# Paired substitutions in a minibinder against a NadR/Ttd14 AAA domain-containing protein

The target was the NadR/Ttd14 AAA domain-containing protein from *Solidesulfovibrio*.

Target sequence: MTADELQEAIWRVDGIRVVIFTDAVTPLPFNEAWSDAFPGDRTVAEYRQARLRQLTDAGIGYAILDGTFEAPSNRIVLQALRASYKQNGAFG

Starting binder sequence: SLLDEIKEEVEKKIEEGKISSVKELKSYLLNALKLLDSPKDKNKLAKFYLEVAERPEFKRKSR

Every structure and outcome below is an in silico prediction, resting on a model's own judgement of the interface; nothing was measured.

## 1. K26F and K44Y

The starting binder served as the first reference. The affinity of the K26F, K44Y variant probably sank below it, so the reference stood. In the reference, K26 on binder helix 2 lay against target F69 and formed a salt bridge with target E70, while K44 on helix 3 made only marginal contact with target D4. The model gave no trustworthy placement for the variant. Phenylalanine cannot pair with E70, which may have contributed, but the two substitutions were not separated.

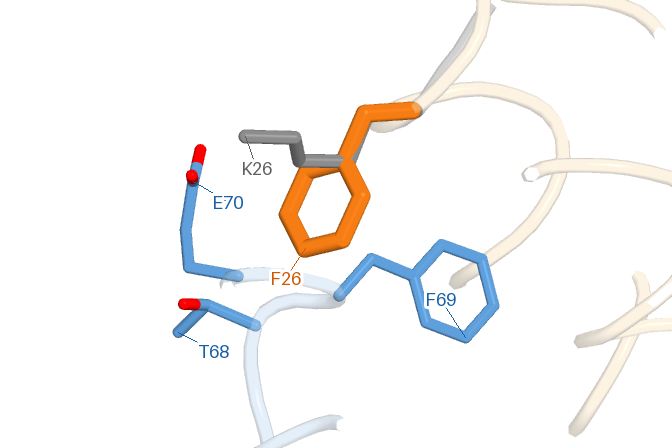
Close-up of K26F laid onto the earlier design's pose, with the old side chain gray, the new one orange and target residues T68, F69 and E70 blue. Throughout, dashed lines are the polar contacts of just the one model drawn; the discussion ignores those that don't recur across predictions.

## 2. P39N and K42R

The affinity of the P39N, K42R variant was estimated to be close to that of the reference, which was retained. Both positions lie on helix 3. N39, like P39 before it, made only slight contacts near target E8, W11 and R17. K42 had packed against target F91, and R42 touched it more lightly. Elsewhere, binder K47 gained packing on target F21. Arginine kept the positive charge of lysine, which may be why little changed.

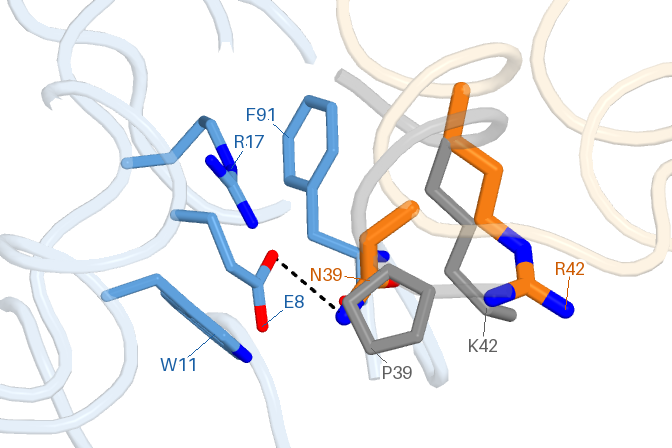
Close-up of P39N and K42R with target residues E8, W11, R17 and F91.

## 3. P39N and K47V

Carrying P39N and K47V, the binder was predicted to attach less firmly than the reference, and neither substitution was kept. P39 had been a peripheral contact, whereas K47, on helix 3, had packed against target V19. The variant's pose could not be trusted, so its new contacts are unknown. P39N had been tolerated alongside K42R, which points towards K47V without proving it. Valine is shorter than lysine and uncharged, a plausible handicap here.

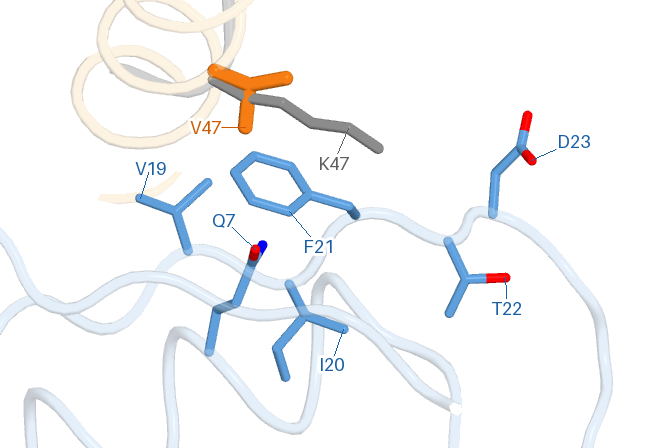
Close-up of K47V with target residues Q7, V19, I20, F21, T22 and D23.

## 4. L29V and Y49D

Here L29V and Y49D were examined together. Predicted binding was diminished by the pair, and the reference was unchanged. L29 on helix 2 and Y49 on helix 3 had both packed against target F69. No reliable pose emerged for the variant. Both substitutions removed bulk, and aspartate also placed a charge beside an aromatic ring; either change could have weakened the hydrophobic contact with F69.

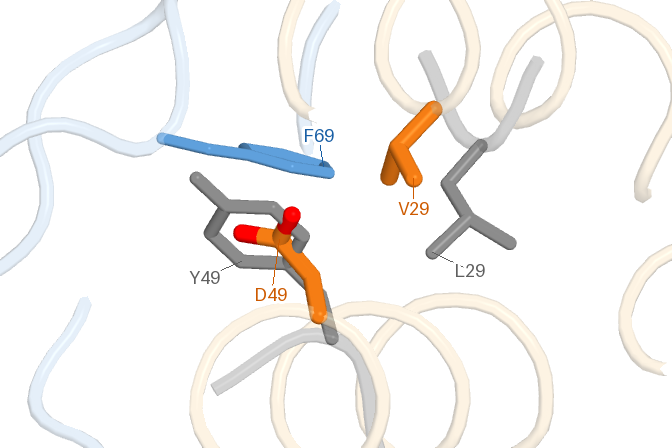
Close-up of L29V and Y49D with target residue F69.

## 5. L33V and K42H

The short version for L33V with K42H: likely better binding. The variant became the new reference. V33 on helix 2 kept the packing of L33 on target A90 and F91 but gave up its contact with F69. On helix 3, H42 packed against F91 as K42 had done. Histidine offers a flat ring that is still polar, which may suit a position beside F91, although the gain cannot be assigned to either substitution alone.

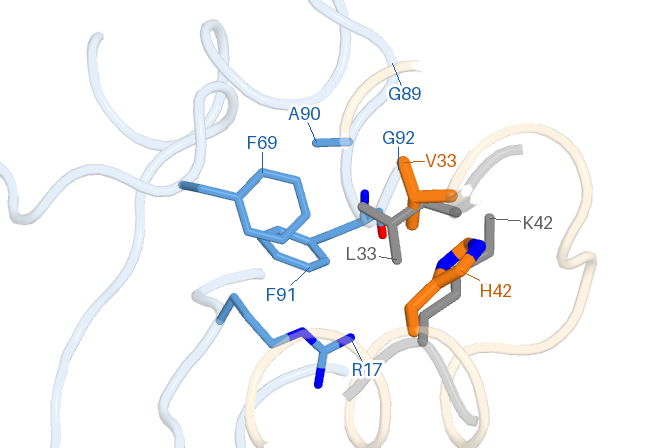
Close-up of L33V and K42H with target residues R17, F69, G89, A90, F91 and G92.

## 6. K47R and L50V

The K47R, L50V variant showed better predicted binding and replaced the reference. Both residues are on helix 3. K47 had only packed on target V19; R47 formed hydrogen bonds to Q7 and to the backbone of I20 and T22, and packed on Q7 and A24. V50 kept the contacts of L50 with V19 and F21 but lost L65. Binder N43 also gained a hydrogen bond to D4. Arginine's larger hydrogen-bonding capacity probably helped, though L50V was never tested apart from it.

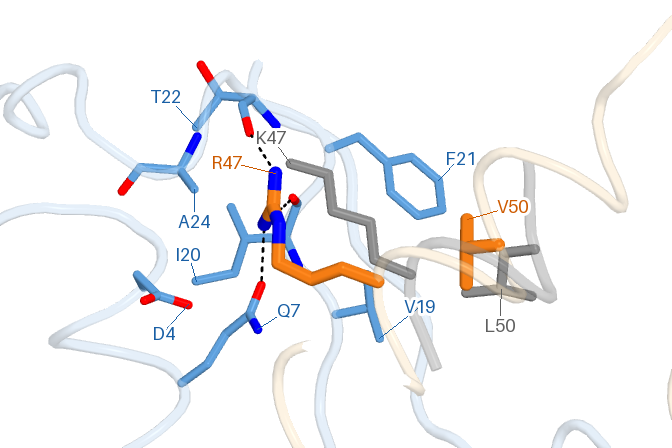
Close-up of K47R and L50V with target residues D4, Q7, V19, I20, F21, T22 and A24.

## 7. K26R and L30T

The affinity of the K26R, L30T variant probably rose above that of the reference, and both substitutions were carried forward. On helix 2, R26 retained the packing of K26 on target F69 and E70, although the salt bridge to E70 was not seen in this model. L30 had packed on T68 and F69; T30 gave up F69 but hydrogen-bonded to the backbone of T68. That new polar contact is a likely contributor to the gain.

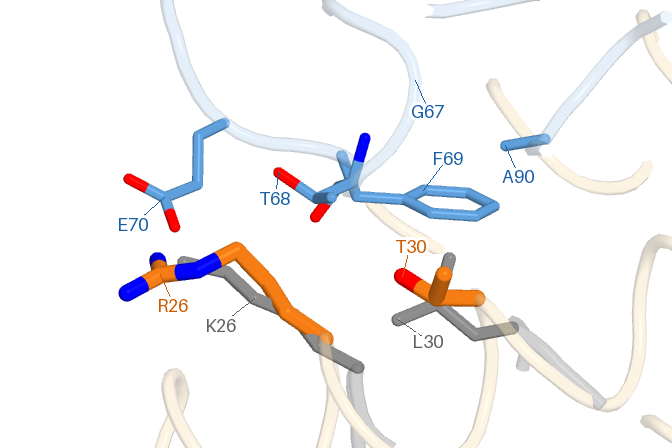
Close-up of L30T and K26R with target residues G67, T68, F69, E70 and A90.

## 8. H42F and N43S

The affinity of the H42F, N43S variant was estimated to be far lower than that of the reference, which was kept. These neighbours on helix 3 had both been well engaged: H42 packed on target F91 and hydrogen-bonded to its backbone, while N43 hydrogen-bonded to D4, Q7 and R17. The model could not place the variant with confidence. Phenylalanine keeps a ring but has no polar group, and serine is shorter than asparagine, so hydrogen bonds were probably lost at both positions.

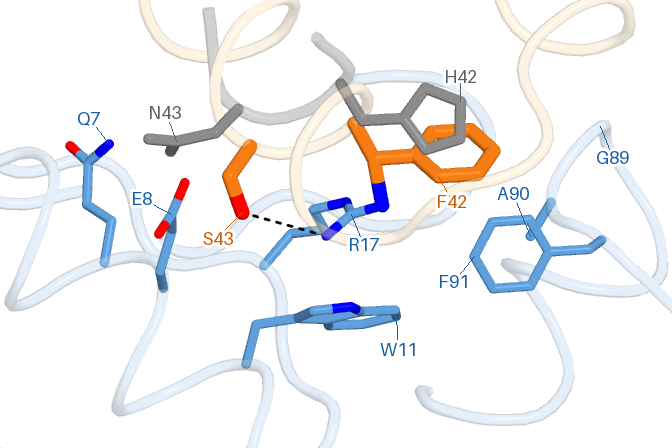
Close-up of H42F and N43S with target residues Q7, E8, W11, R17, G89, A90 and F91.

## 9. P39Q and N43Y

Carrying P39Q and N43Y, the binder was expected to attach far less firmly, and the reference stood. P39 had only grazed target W11 and R17, but N43 was hydrogen-bonded to D4, Q7 and R17. No dependable pose was obtained. Tyrosine is much bulkier than asparagine and may not have fitted among these polar partners, though P39Q could also have played a part.

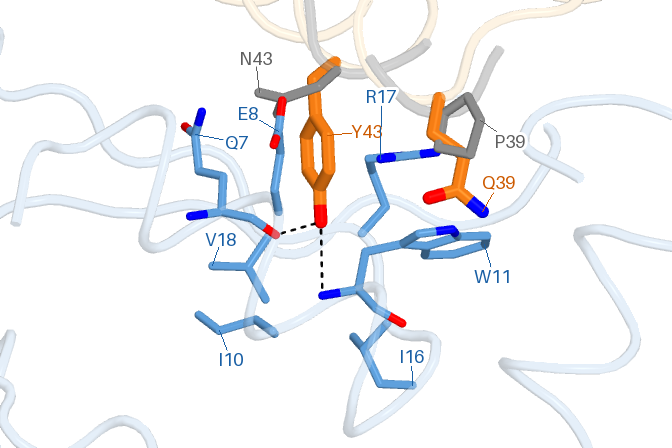
Close-up of N43Y and P39Q with target residues Q7, E8, I10, W11, I16, R17 and V18.

## 10. K40F and R47K

Here K40F and R47K were examined. Computed binding was diminished by them, and neither was adopted. K40 on helix 3 had packed on target E8; F40 made no lasting contact. R47 had joined a salt bridge with D4 to its hydrogen bonds with Q7 and the backbone of I20 and T22. In the variant the binder adopted a different pose, with K47 packed on F69 and paired with E70 instead. Lysine has fewer hydrogen-bonding groups than arginine, which may explain part of the loss.

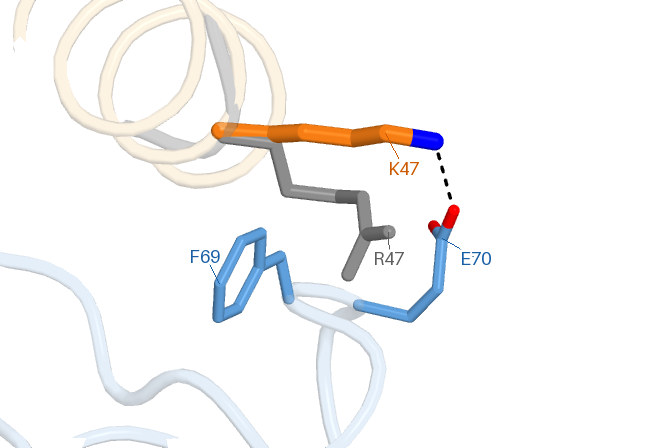
Close-up of R47K, the old binder laid onto the new pose, with target residues F69 and E70.

## 11. T30K and V33L

The short version for T30K with V33L: likely much worse binding. The reference was retained. On helix 2, K30 packed on target T68 and F69 but lost the hydrogen bond that T30 had made to the T68 backbone. L33 touched the same residues as V33, namely F69, A90 and F91, and binder N43 even gained contacts with E8. The missing hydrogen bond may have mattered, but the contacts alone do not account for so large a drop.

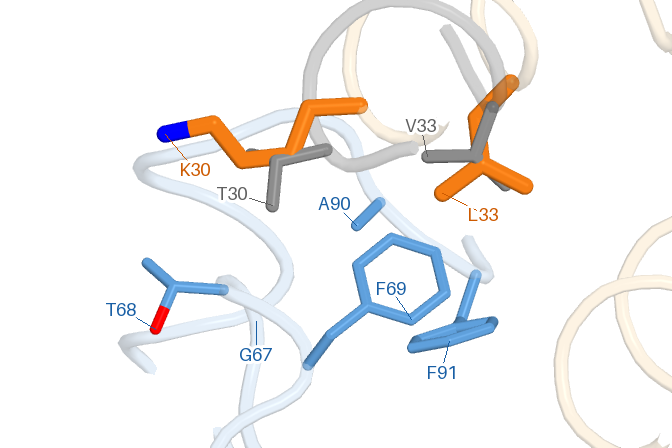
Close-up of V33L and T30K with target residues G67, T68, F69, A90 and F91.

## 12. L35K and N43Q

The L35K, N43Q variant showed better predicted binding and became the reference. Position 35 on helix 2 had no steady target contact before or after. On helix 3, Q43 exchanged N43's hydrogen bonds to target D4 and Q7 for one to the backbone of V18, while keeping those to R17 and its packing on Q7. Binder K40 lost its packing on E8, and R47 its salt bridge with D4. Glutamine's extra length may have favoured the new arrangement, though a contribution from L35K remains possible.

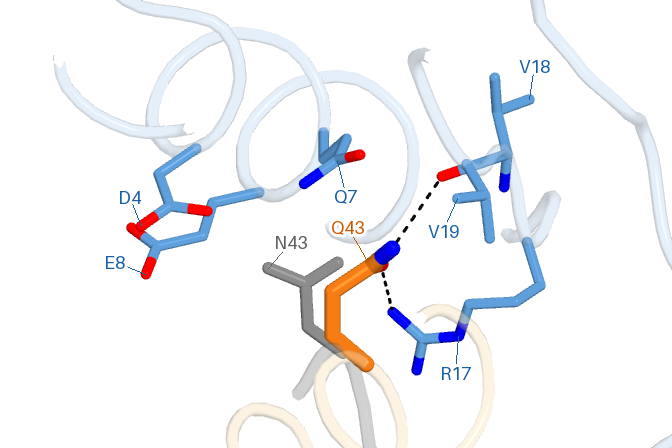
Close-up of N43Q with target residues D4, Q7, E8, R17, V18 and V19.

## 13. A46L and V50R

The affinity of the A46L, V50R variant probably sank far below that of the reference, and both substitutions were dropped. On helix 3, L46 kept A46's contacts with target R17 and F91. R50 still packed on V19 and F21, and added a salt bridge with D4 and hydrogen bonds to Q7 and the I20 backbone. The pose shifted, however, and Q43 lost its hydrogen bond to R17. More contacts did not mean a better prediction; a long, charged side chain may have fitted poorly beside V19 and F21.

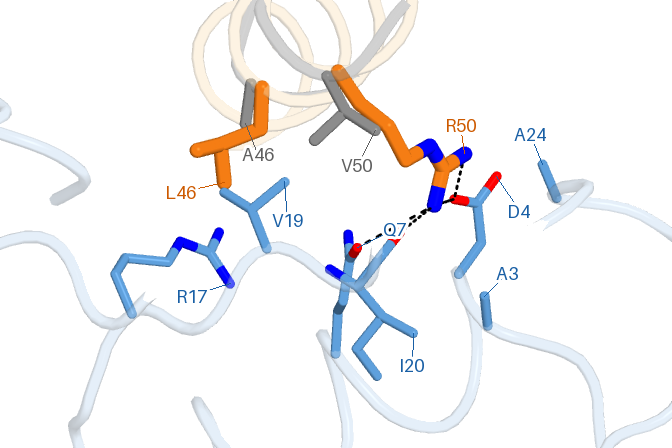
Close-up of V50R and A46L, the old binder laid onto the new pose, with target residues A3, D4, Q7, R17, V19, I20 and A24.

## 14. E15K and Y28F

The affinity of the E15K, Y28F variant was estimated to be close to that of the reference, which remained in place. E15 on helix 1 and Y28 on helix 2 had no steady contact with the target, and neither did their replacements. Distance from the interface probably explains the small effect, even though E15K reversed a charge.

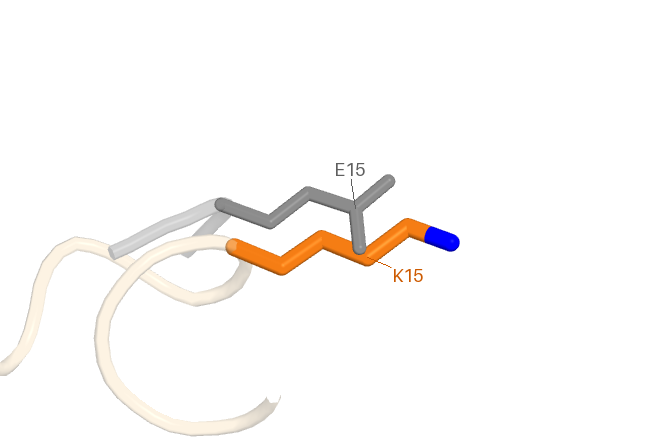
Close-up of E15K, with no target residue close enough to be drawn.

## 15. T30I and H42E

Carrying T30I and H42E, the binder was predicted to attach far less firmly, and the reference was kept. I30 added packing on target F69 but lost the hydrogen bond to the T68 backbone. E42 still packed on F91 and formed a salt bridge with R17, yet lost H42's hydrogen bond to the F91 backbone. Binder L45 also lost its contact with F69. The new contacts apparently did not repay the two lost hydrogen bonds.

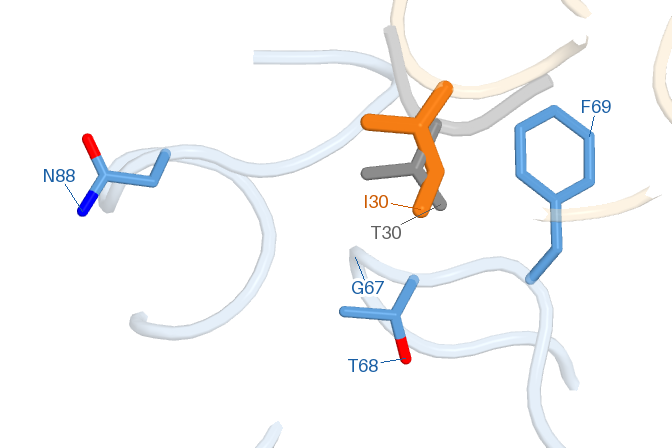
Close-up of T30I with target residues G67, T68, F69 and N88.

## 16. L29W and H42F

Here L29W and H42F were examined. Computed binding was greatly diminished by the pair, and the reference stood. L29 had packed on target F69, and H42 had both packed on F91 and hydrogen-bonded to its backbone. The variant had no credible pose. Tryptophan may have been too large for the space leucine filled, and phenylalanine could not replace histidine's hydrogen bond; the relative cost of each is unknown.

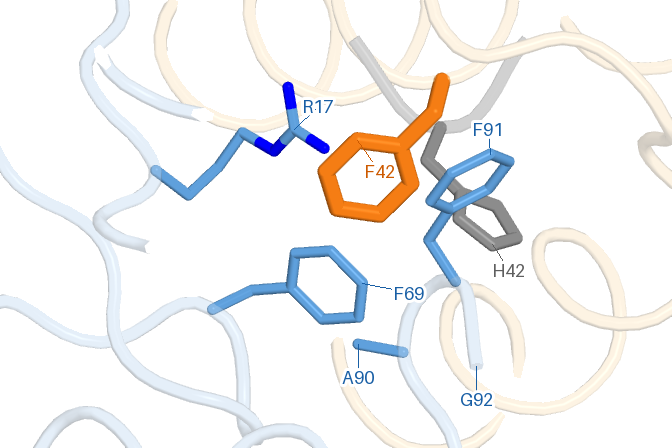
Close-up of H42F with target residues R17, F69, A90, F91 and G92.

## 17. R26H and Y49H

The short version for R26H with Y49H: likely much worse binding. Neither was carried forward. R26 had packed on target F69 and E70 and formed a salt bridge with E70. Y49 had packed on L65 and F69 and hydrogen-bonded to the F69 backbone. No reliable placement was found for the variant. Histidine is smaller than either residue and usually carries little positive charge, so both anchors around F69 were probably weakened.

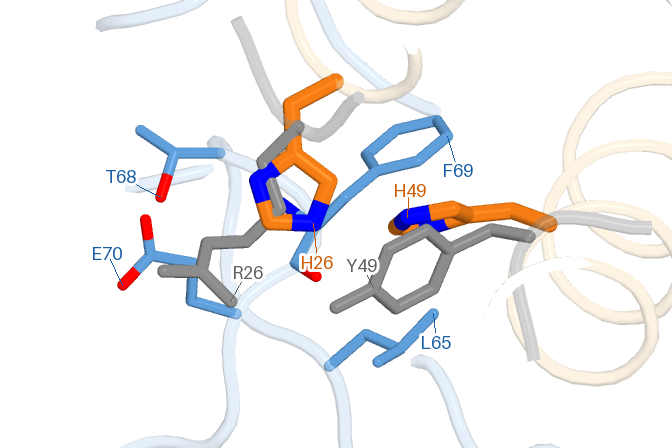
Close-up of R26H and Y49H with target residues L65, T68, F69 and E70.

## The final design

The best design overall was the L35K, N43Q variant, which also carried K26R, L30T, L33V, K42H, K47R and L50V. It was predicted to bind far better than the starting binder, with a confidently modelled interface.

Final binder sequence: SLLDEIKEEVEKKIEEGKISSVKELRSYLTNAVKKLDSPKDHQKLARFYVEVAERPEFKRKSR

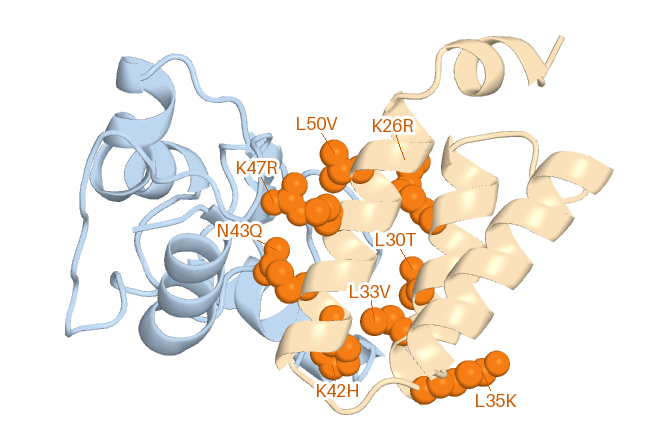
The whole final complex, with the target pale blue, the binder pale orange and the side chains that differ from the start shown as orange spheres.

## What this target wants from a binder

The predictions favored a binder whose helices 2 and 3 surround target F69 and F91 with fitted hydrophobic contacts, edged by specific polar ones. Most substitutions were tested in pairs, so these lessons remain provisional.

Around F69, position 29 favored leucine over valine or tryptophan, and position 49 favored tyrosine over aspartate or histidine. Position 26 called for a long, positively charged side chain near E70; phenylalanine and histidine both appeared in losing pairs. At position 30, threonine's hydrogen bond to the T68 backbone seemed worth more than the added packing of lysine or isoleucine.

Beside F91, valine served well at position 33. Position 42 favored histidine, a ring with polar character: phenylalanine fell far short in two different pairs, and glutamate in another.

Along the strand from V18 to I20, position 43 favored a mid-sized amide, with glutamine in the best design and serine and tyrosine in losing pairs. Position 47 favored arginine over valine or lysine, and position 50 a small hydrophobic residue rather than arginine.

What to avoid, then, is excess bulk, charge placed against the hydrophobic patch, and the loss of hydrogen bonds to the target's backbone. Positions without target contact, such as 15 and 28, appeared tolerant, and offered little to gain.